The target is maritimacin, a bacterial protein, with the sequence: MDILKRNFAPITDQAWQEIDRQAKKVFHNQLTARHFVDVIGPKGWDYAGVGLGRLNVPENQREGDVRFGIHMVQPLVEIRTSFQLDLWELDNINRGAVDVDFTPLIDAAKQTALFEEKIIYHGFEPGDIDGILPVLEYEPLPFSHDPGEFFGTAIEATTILNDASVGGPYVLLINPLLWADLAGIKSGYPLNKAIENTVKAKIIPVPILEDALITSTRGGDFELTLGQDLSIGYENHDDKYVNLFFTESFTFRVLDPSVFVRLTLSD

The starting binder is: SYEYIEKYMSREEFYELAYEYIKERYENDEDFPEDLTEEELKELAQELLDRAAEFMKDFYELYEKNPDEKPKGLNL

Backbone model:
Amino acid sequence: MDILKRNFAPITDQAWQEIDRQAKKVFHNQLTARHFVDVIGPKGWDYAGVGLGRLNVPENQREGDVRFGIHMVQPLVEIRTSFQLDLWELDNINRGAVDVDFTPLIDAAKQTALFEEKIIYHGFEPGDIDGILPVLEYEPLPFSHDPGEFFGTAIEATTILNDASVGGPYVLLINPLLWADLAGIKSGYPLNKAIENTVKAKIIPVPILEDALITSTRGGDFELTLGQDLSIGYENHDDKYVNLFFTESFTFRVLDPSVFVRLTLSD
Amino acid sequence: SYEYIEKYMSREEFYELAYEYIKERYENDEDFPEDLTEEELKELAQELLDRAAEFMKDFYELYEKNPDEKPKGLNL
């Protein structure tokens, strides 16, 4: 990709391969929503917005004898997260080191991943992105720290979805501390099996959720649209450091908010 | 809140989230054991952290080994 300008960096091919591998490892561990949302694209670096297929025709749609309407578009957000690597440390990759210090890369990758995750679950007003949690249509279903009650609440959630003609496969998105508390209680209750076999939902840890959501992976209900997927580009360097950046362009849409049911702790 | 998510990026920060979870249960949940010392609360928080970390590890190892279960995109 020309905009990444990776070939201008004072970085060997072997070092680039290791840089990419380290970044991919972080993103695989941090991008929880990509396990269940529809992913569209990548559409290209210069893709600016998703056409919504609607024309906004104002009531007074005339300028003299000219009638007009305005195409509706969901814009993409484009991000950059800069980080700096030590050039002599990168040379240690070529010397065969297996303990190279990638801390600046790892920290920048985590911040970049968290930005995408926050936008998907909570939205991003500057980008006209509503997110999942602000658009929920159903009242949250309450449960206690009792795993049997949680199981019953999860069944109620899928009943609501089935009544709305939202079929499976389902997924349970849940805070990992909450799940560990529910599943780790000395009750002997087989919550993992109950959710997977009876609710028929895959269980996905989502650290940024306070509680839990159940939704369908049937497709067509919510989508992450990528212009440029997560990539590493080159900014500049001096005789000691190289400055790199993560970049991505994307937007997120909930097309049918009636497909999510929140499960929440009650006192 | 989003503040706690950013903090889980390190083991120390994830422990603090686990401790806050345990402390909230202790203060607000009548089914939670009463009359615990600060050290007992810290021990429960460490146990919770260990179980949550195991859950996350098991999930990622499963999907790392199974190409069809990996997160979508990411063509680095």

All structures and outcomes here come from computational prediction, and none has been tested by experiment.

## Step 1: L48F

L48, in the binder's third helix, rests against target L177, A180 and D181. The L48F variant is predicted to bind far worse, so the starting binder remains the parent sequence. The phenylalanine keeps D181 and reaches target I185, but leaves L177 and A180. The ring probably cannot fit where the smaller leucine sits against this target helix.

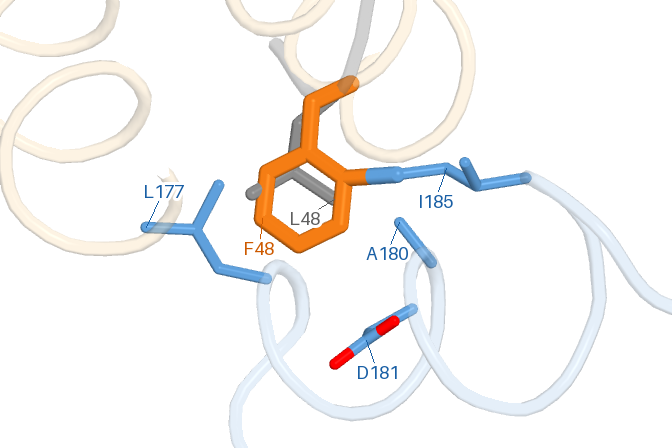
L48F beside target L177, A180, D181 and I185, with the old side chain in gray, the new one in orange and target residues in blue. Each close-up shows one of several predicted models, with close polar atoms joined by dashes; the description keeps to bonds found in a majority of the models.

## Step 2: I5V+E69D

I5, in the first helix, touches target L114. E69, in the binder's C-terminal loop, forms a salt bridge with target K202 and a backbone hydrogen bond to H35. With I5V+E69D, predicted binding stays about where it was, and neither swap is kept. Valine loses L114, while aspartate preserves both interactions, suggesting that a shorter acid serves here too.

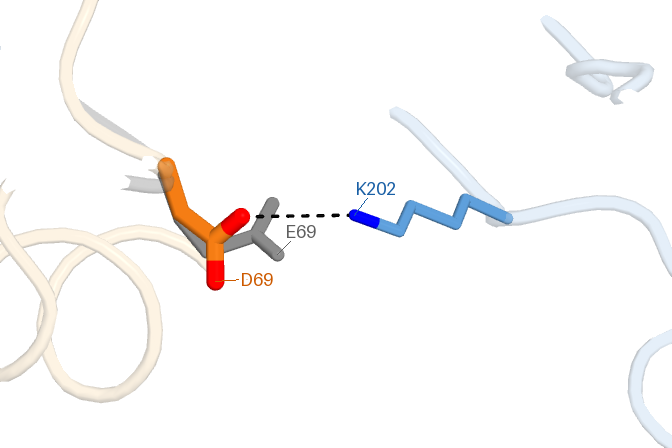
E69D with target K202.

## Step 3: E69H

This swap removes the binder's negative charge opposite target K202. Predicted affinity is roughly level with that of the parent sequence, which stands. Histidine loses the salt bridge but keeps the backbone hydrogen bond to target H35. The charge pair therefore seems to add little, as is common when water competes for both partners.

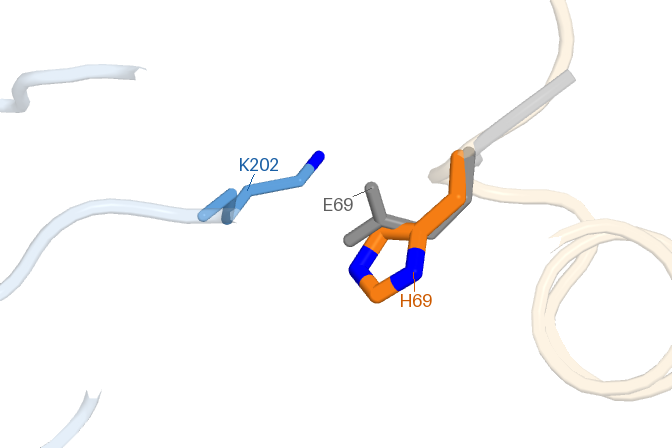
E69H with target K202.

## Step 4: E20D+L62N

Neither binder E20, in the second helix, nor L62, in the third, has a lasting contact with the target. Once E20D+L62N is introduced, the modelled binder is neither clearly tighter nor weaker, and the pair is dropped. The new residues also stay off the target, which probably explains the tolerance, although binder P71 and K72 lose some contact with target R34.

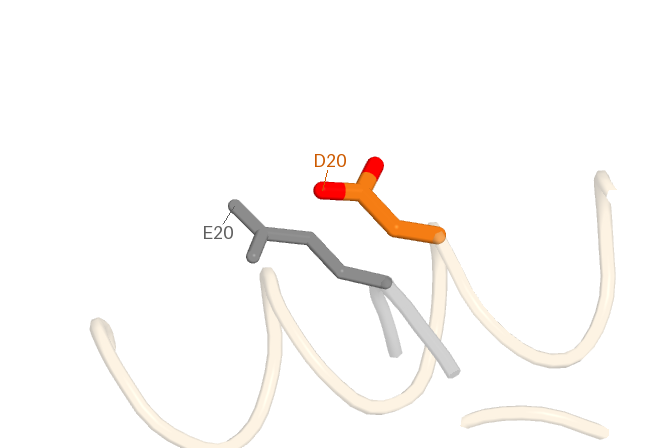
E20D, with no target residue near enough to be drawn.

## Step 5: Y63S+L76F

Y63, in the third helix, leans on target H35. L76, the binder's C-terminal residue, lies against target A23, K24, F27 and S231. Put simply, Y63S+L76F is predicted to make the binder hold more tightly, and this variant becomes the parent sequence.

Serine only grazes H35. Phenylalanine keeps A23, K24 and F27, trades S231 for D20 and L230, and adds a backbone hydrogen bond to K24. A broad ring plausibly covers this largely nonpolar patch better than leucine, but the swaps arrive together, so neither can be given the credit.

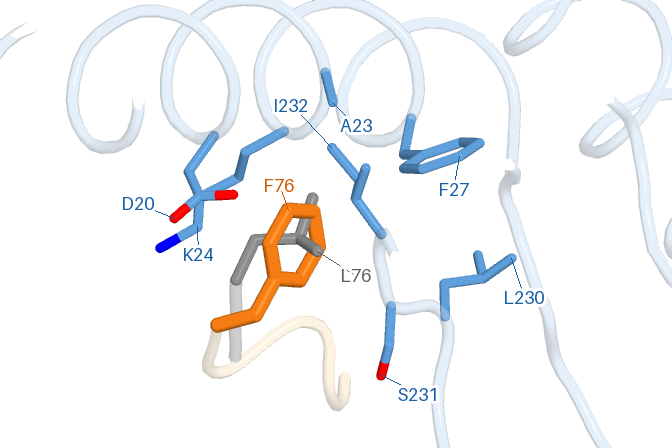
L76F among target D20, A23, K24, F27, L230, S231 and I232.

## Step 6: L17E

L17, in the second helix, only brushes target L177. Computed binding holds about steady with L17E, and the parent sequence is unchanged. Glutamate is just as marginal a neighbour, so the position probably lies far enough out on the rim to accept a charge.

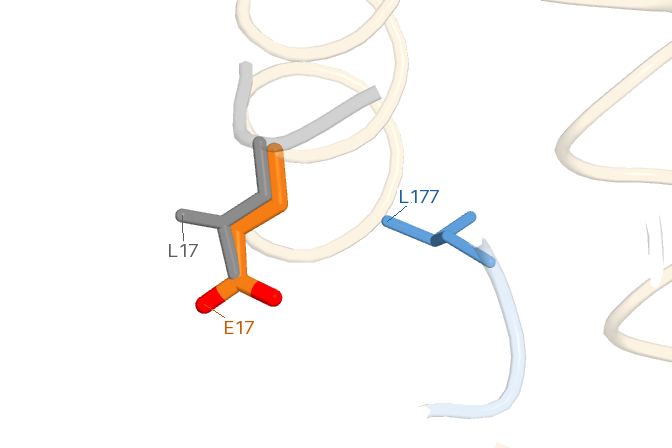
L17E near target L177.

## Step 7: A18L

The methyl group of binder A18 sits against the same target L177. The A18L variant is expected to bind far worse and is set aside. Leucine still touches L177, but binder Y21 loses target L178, R51 loses its hydrogen bond to the A180 backbone, and Y8 leaves Q30. The extra bulk likely props the binder away from the target helix.

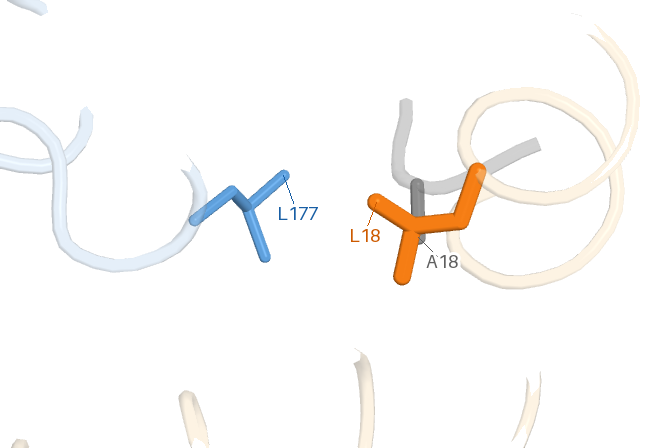
A18L against target L177.

## Step 8: K7G

K7, in the first helix, touches target N29, hydrogen-bonds through its backbone to Q30, and holds its positive charge near that of target K25. When it comes to K7G, predicted binding gets better, and the swap joins the parent sequence.

Glycine keeps the bond to Q30. Binder Y8 gains a hydrogen bond to target E117, and Y60 and L74 gain contact with H28, while F76 gives up L230. Removing the lysine probably relieves repulsion and lets the helix settle more favorably, enough to offset glycine's usual cost to helix stability.

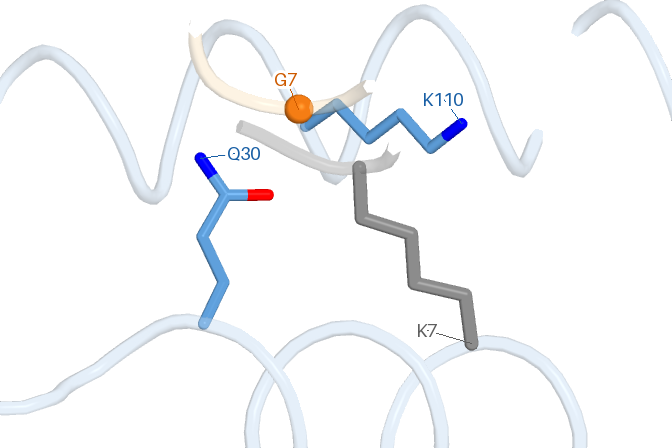
K7G with target Q30 and K110, the old binder laid onto the new pose.

## Step 9: A18I+L44K

A18 contacts target L177, whereas L44, in the third helix, makes no consistent contact. The pair brings a large loss in predicted affinity and is discarded. Isoleucine still meets L177 and lysine stays off the target. Binder Y21 again loses L178, and the hydrogen bonds from G7 to Q30 and Y8 to E117 disappear. The resemblance to A18L points to crowding at position 18, though L44K may contribute.

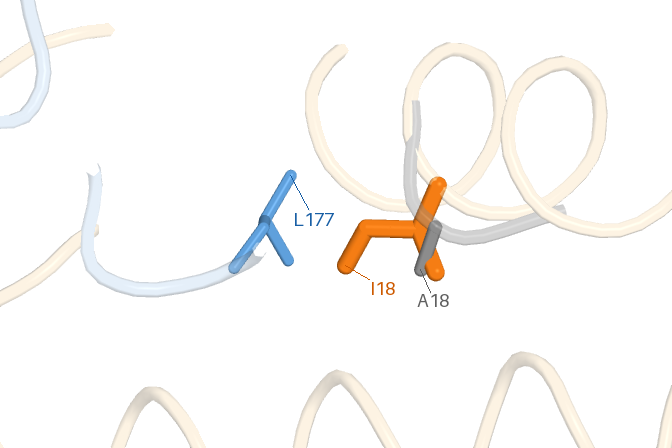
A18I against target L177.

## Step 10: M56F

M56, in the third helix, lies across target prolines P176, P205 and P207. Once M56F is introduced, the binder is predicted to be far weaker, so methionine stays. The ring touches the same prolines, but binder Y8 loses target L114, E117 and I208. New interactions from E3 to target K25 and E6 to K110 suggest that the first helix has shifted. Flexible methionine may fit this surface in a way that a rigid ring cannot without displacing its neighbours.

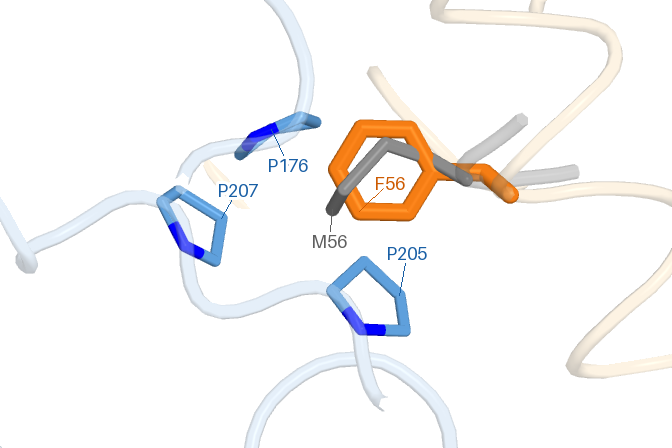
M56F with target P176, P205 and P207.

## Step 11: E6M

E6, in the first helix, has only a glancing contact with target K110. In short, E6M is predicted to loosen the binder's hold, and it is not kept. Methionine finds no stable partner, and binder Y4 moves from target N29 to K25 and V26. A weak attraction between glutamate and lysine may have helped position the helix, but the contacts give no firm explanation.

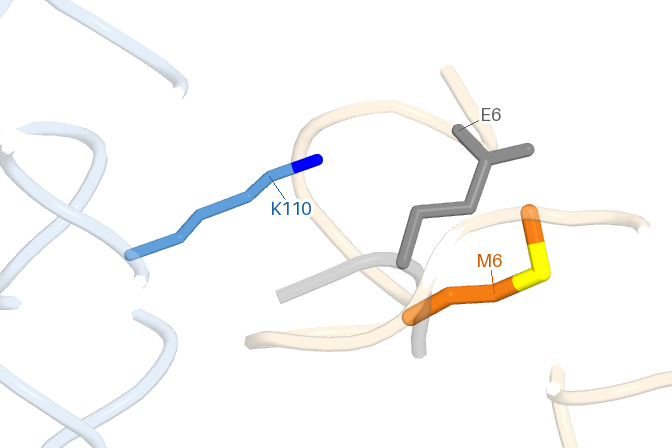
E6M near target K110.

## Step 12: R25N+M56Y

R25, in the second helix, lies against target H145, hydrogen-bonds to it and forms a salt bridge with D181. M56 covers the target prolines. Modelled binding deteriorates sharply with R25N+M56Y, and the parent sequence stands.

Asparagine still touches H145 but makes neither polar interaction. Tyrosine loses P207, and binder Y8 loses L114, E117 and I208, just as with M56F. A ring at position 56 thus looks disruptive again, and the separate cost of R25N cannot be judged.

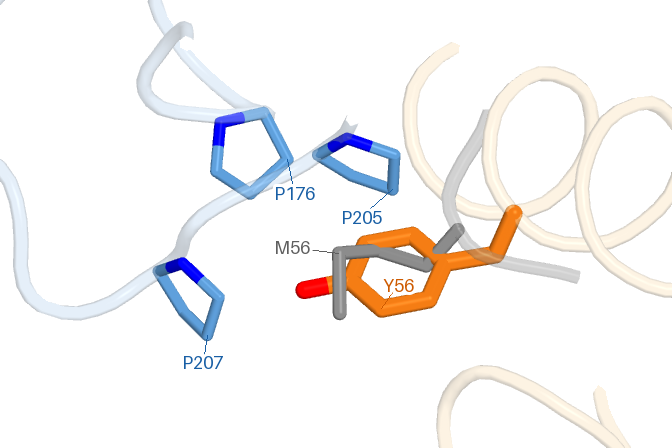
M56Y with target P176, P205 and P207.

## Step 13: L74K+F76Q

In the binder's tail, L74 nestles among target F27, H28, L31 and L230, with a backbone hydrogen bond to D229. F76 covers target D20, A23, K24 and F27. The L74K+F76Q variant is predicted to bind worse and is not carried forward. Lysine merely skims target V39, and glutamine has no lasting contact. Polar side chains are costly to bury in a greasy site, so the end of the tail apparently lets go, though the swaps' shares are unknown.

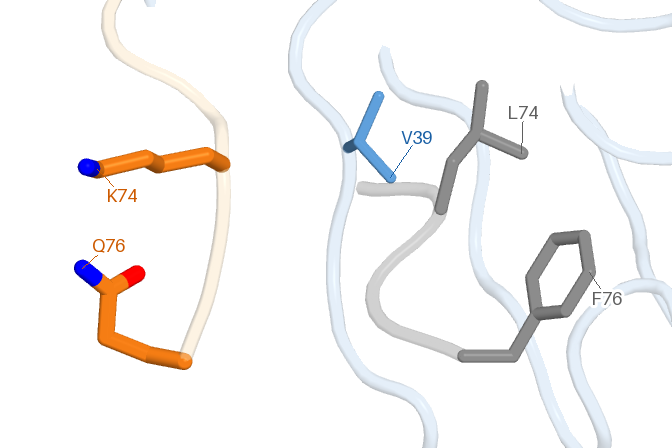
L74K+F76Q with target V39, the old binder laid onto the new pose.

## Step 14: I5V

In the current parent sequence, I5 no longer touches the target consistently. With I5V alone, predicted binding gets worse, so isoleucine stays. Valine makes no regular contact either, but binder Y8 loses target L114. The effect may be indirect, through the seating of the first helix. The same swap was tolerated alongside E69D in step 2, so its cost seems to depend on the surrounding sequence.

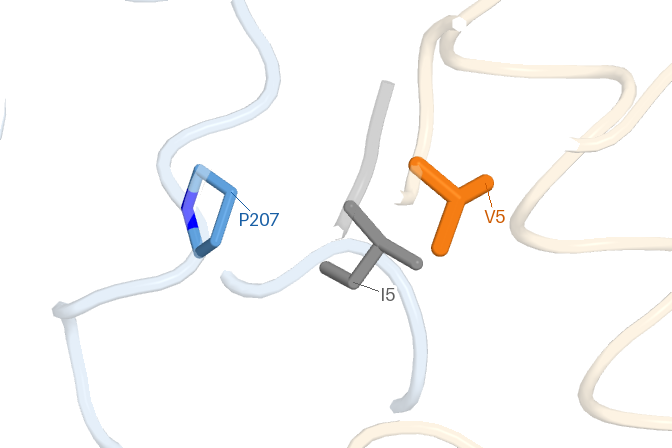
I5V near target P207.

## Step 15: E6V+R25K

E6 grazes target K110, and R25 bonds to target H145 and D181. Predicted affinity falls steeply with E6V+R25K, and both swaps are dropped. Lysine keeps the salt bridge and still touches H145, but lacks arginine's hydrogen bond to it. Valine now touches target P207, while binder Y8 loses both P207 and E117. A displaced first helix, the loss of arginine's multipronged bonding, or both could be responsible.

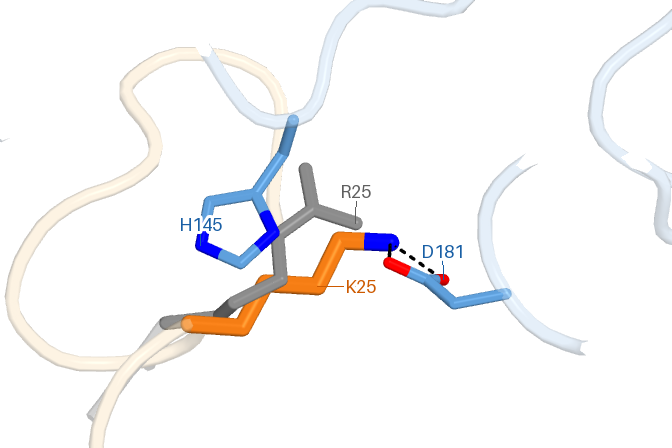
R25K with target H145 and D181.

## Step 16: F59L+K72R

F59, in the third helix, contacts target H35, I204 and P205. K72, in the tail, makes backbone hydrogen bonds with target R34, bonds to the V37 backbone and touches V39. Once F59L+K72R is introduced, the binder is expected to be far weaker, and the parent sequence is retained.

Arginine keeps lysine's interactions and adds target F36. Leucine reaches only P205, and binder Y8 again loses L114 and E117. The missing ring at position 59 is the likelier cause, although the swaps are not tested separately.

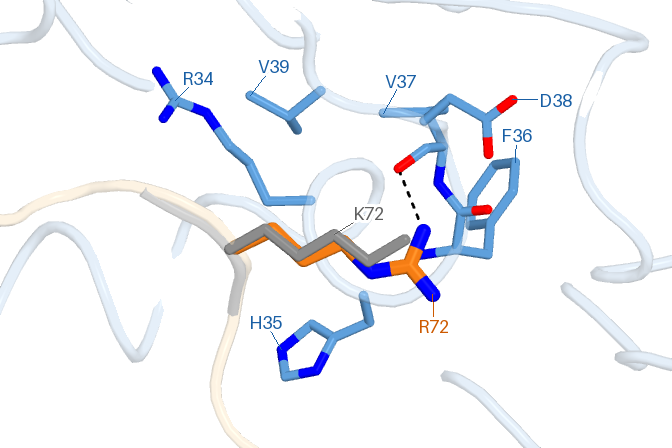
K72R with target R34, H35, F36, V37, D38 and V39.

## What the target wants

The best design carries K7G, Y63S and L76F and is predicted to bind far better than the starting binder.

Its sequence is: SYEYIEGYMSREEFYELAYEYIKERYENDEDFPEDLTEEELKELAQELLDRAAEFMKDFYELSEKNPDEKPKGLNF

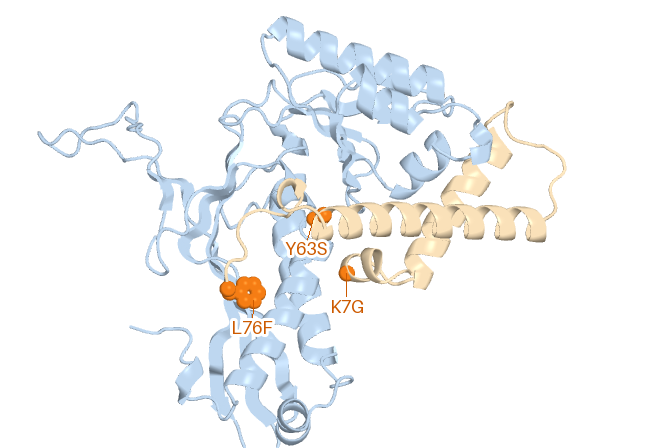
The final complex, with the target in pale blue, the binder in pale orange and side chains that differ from the start as orange spheres.

The predictions favor a closely fitted nonpolar core. Around target L177, that means a small alanine at binder position 18 and leucine at 48. Over the target prolines and nearby strand, it means flexible methionine at 56 and probably phenylalanine at 59. Binder F14, A52 and F55 also line this core but were never varied. Beside it, the best design keeps Y21 and R25 hydrogen-bonded to target H145 and paired with D181.

At the tail, the predictions favor nonpolar L74 and F76 around target F27, with backbone hydrogen bonds fastening the loop to R34 and H35. In the first helix, they favor glycine over lysine at 7, retention of I5 and E6, and a Y8 that can reach target L114, E117 and P207. Binder positions 17, 20, 62 and 69 appear tolerant.

The changes to avoid, on these predictions, are extra bulk at 18, 48 or 56, polar residues at both 74 and 76, and a positive charge near target K25. A larger side chain can keep all its own contacts and still be predicted to weaken binding, apparently by dislodging others.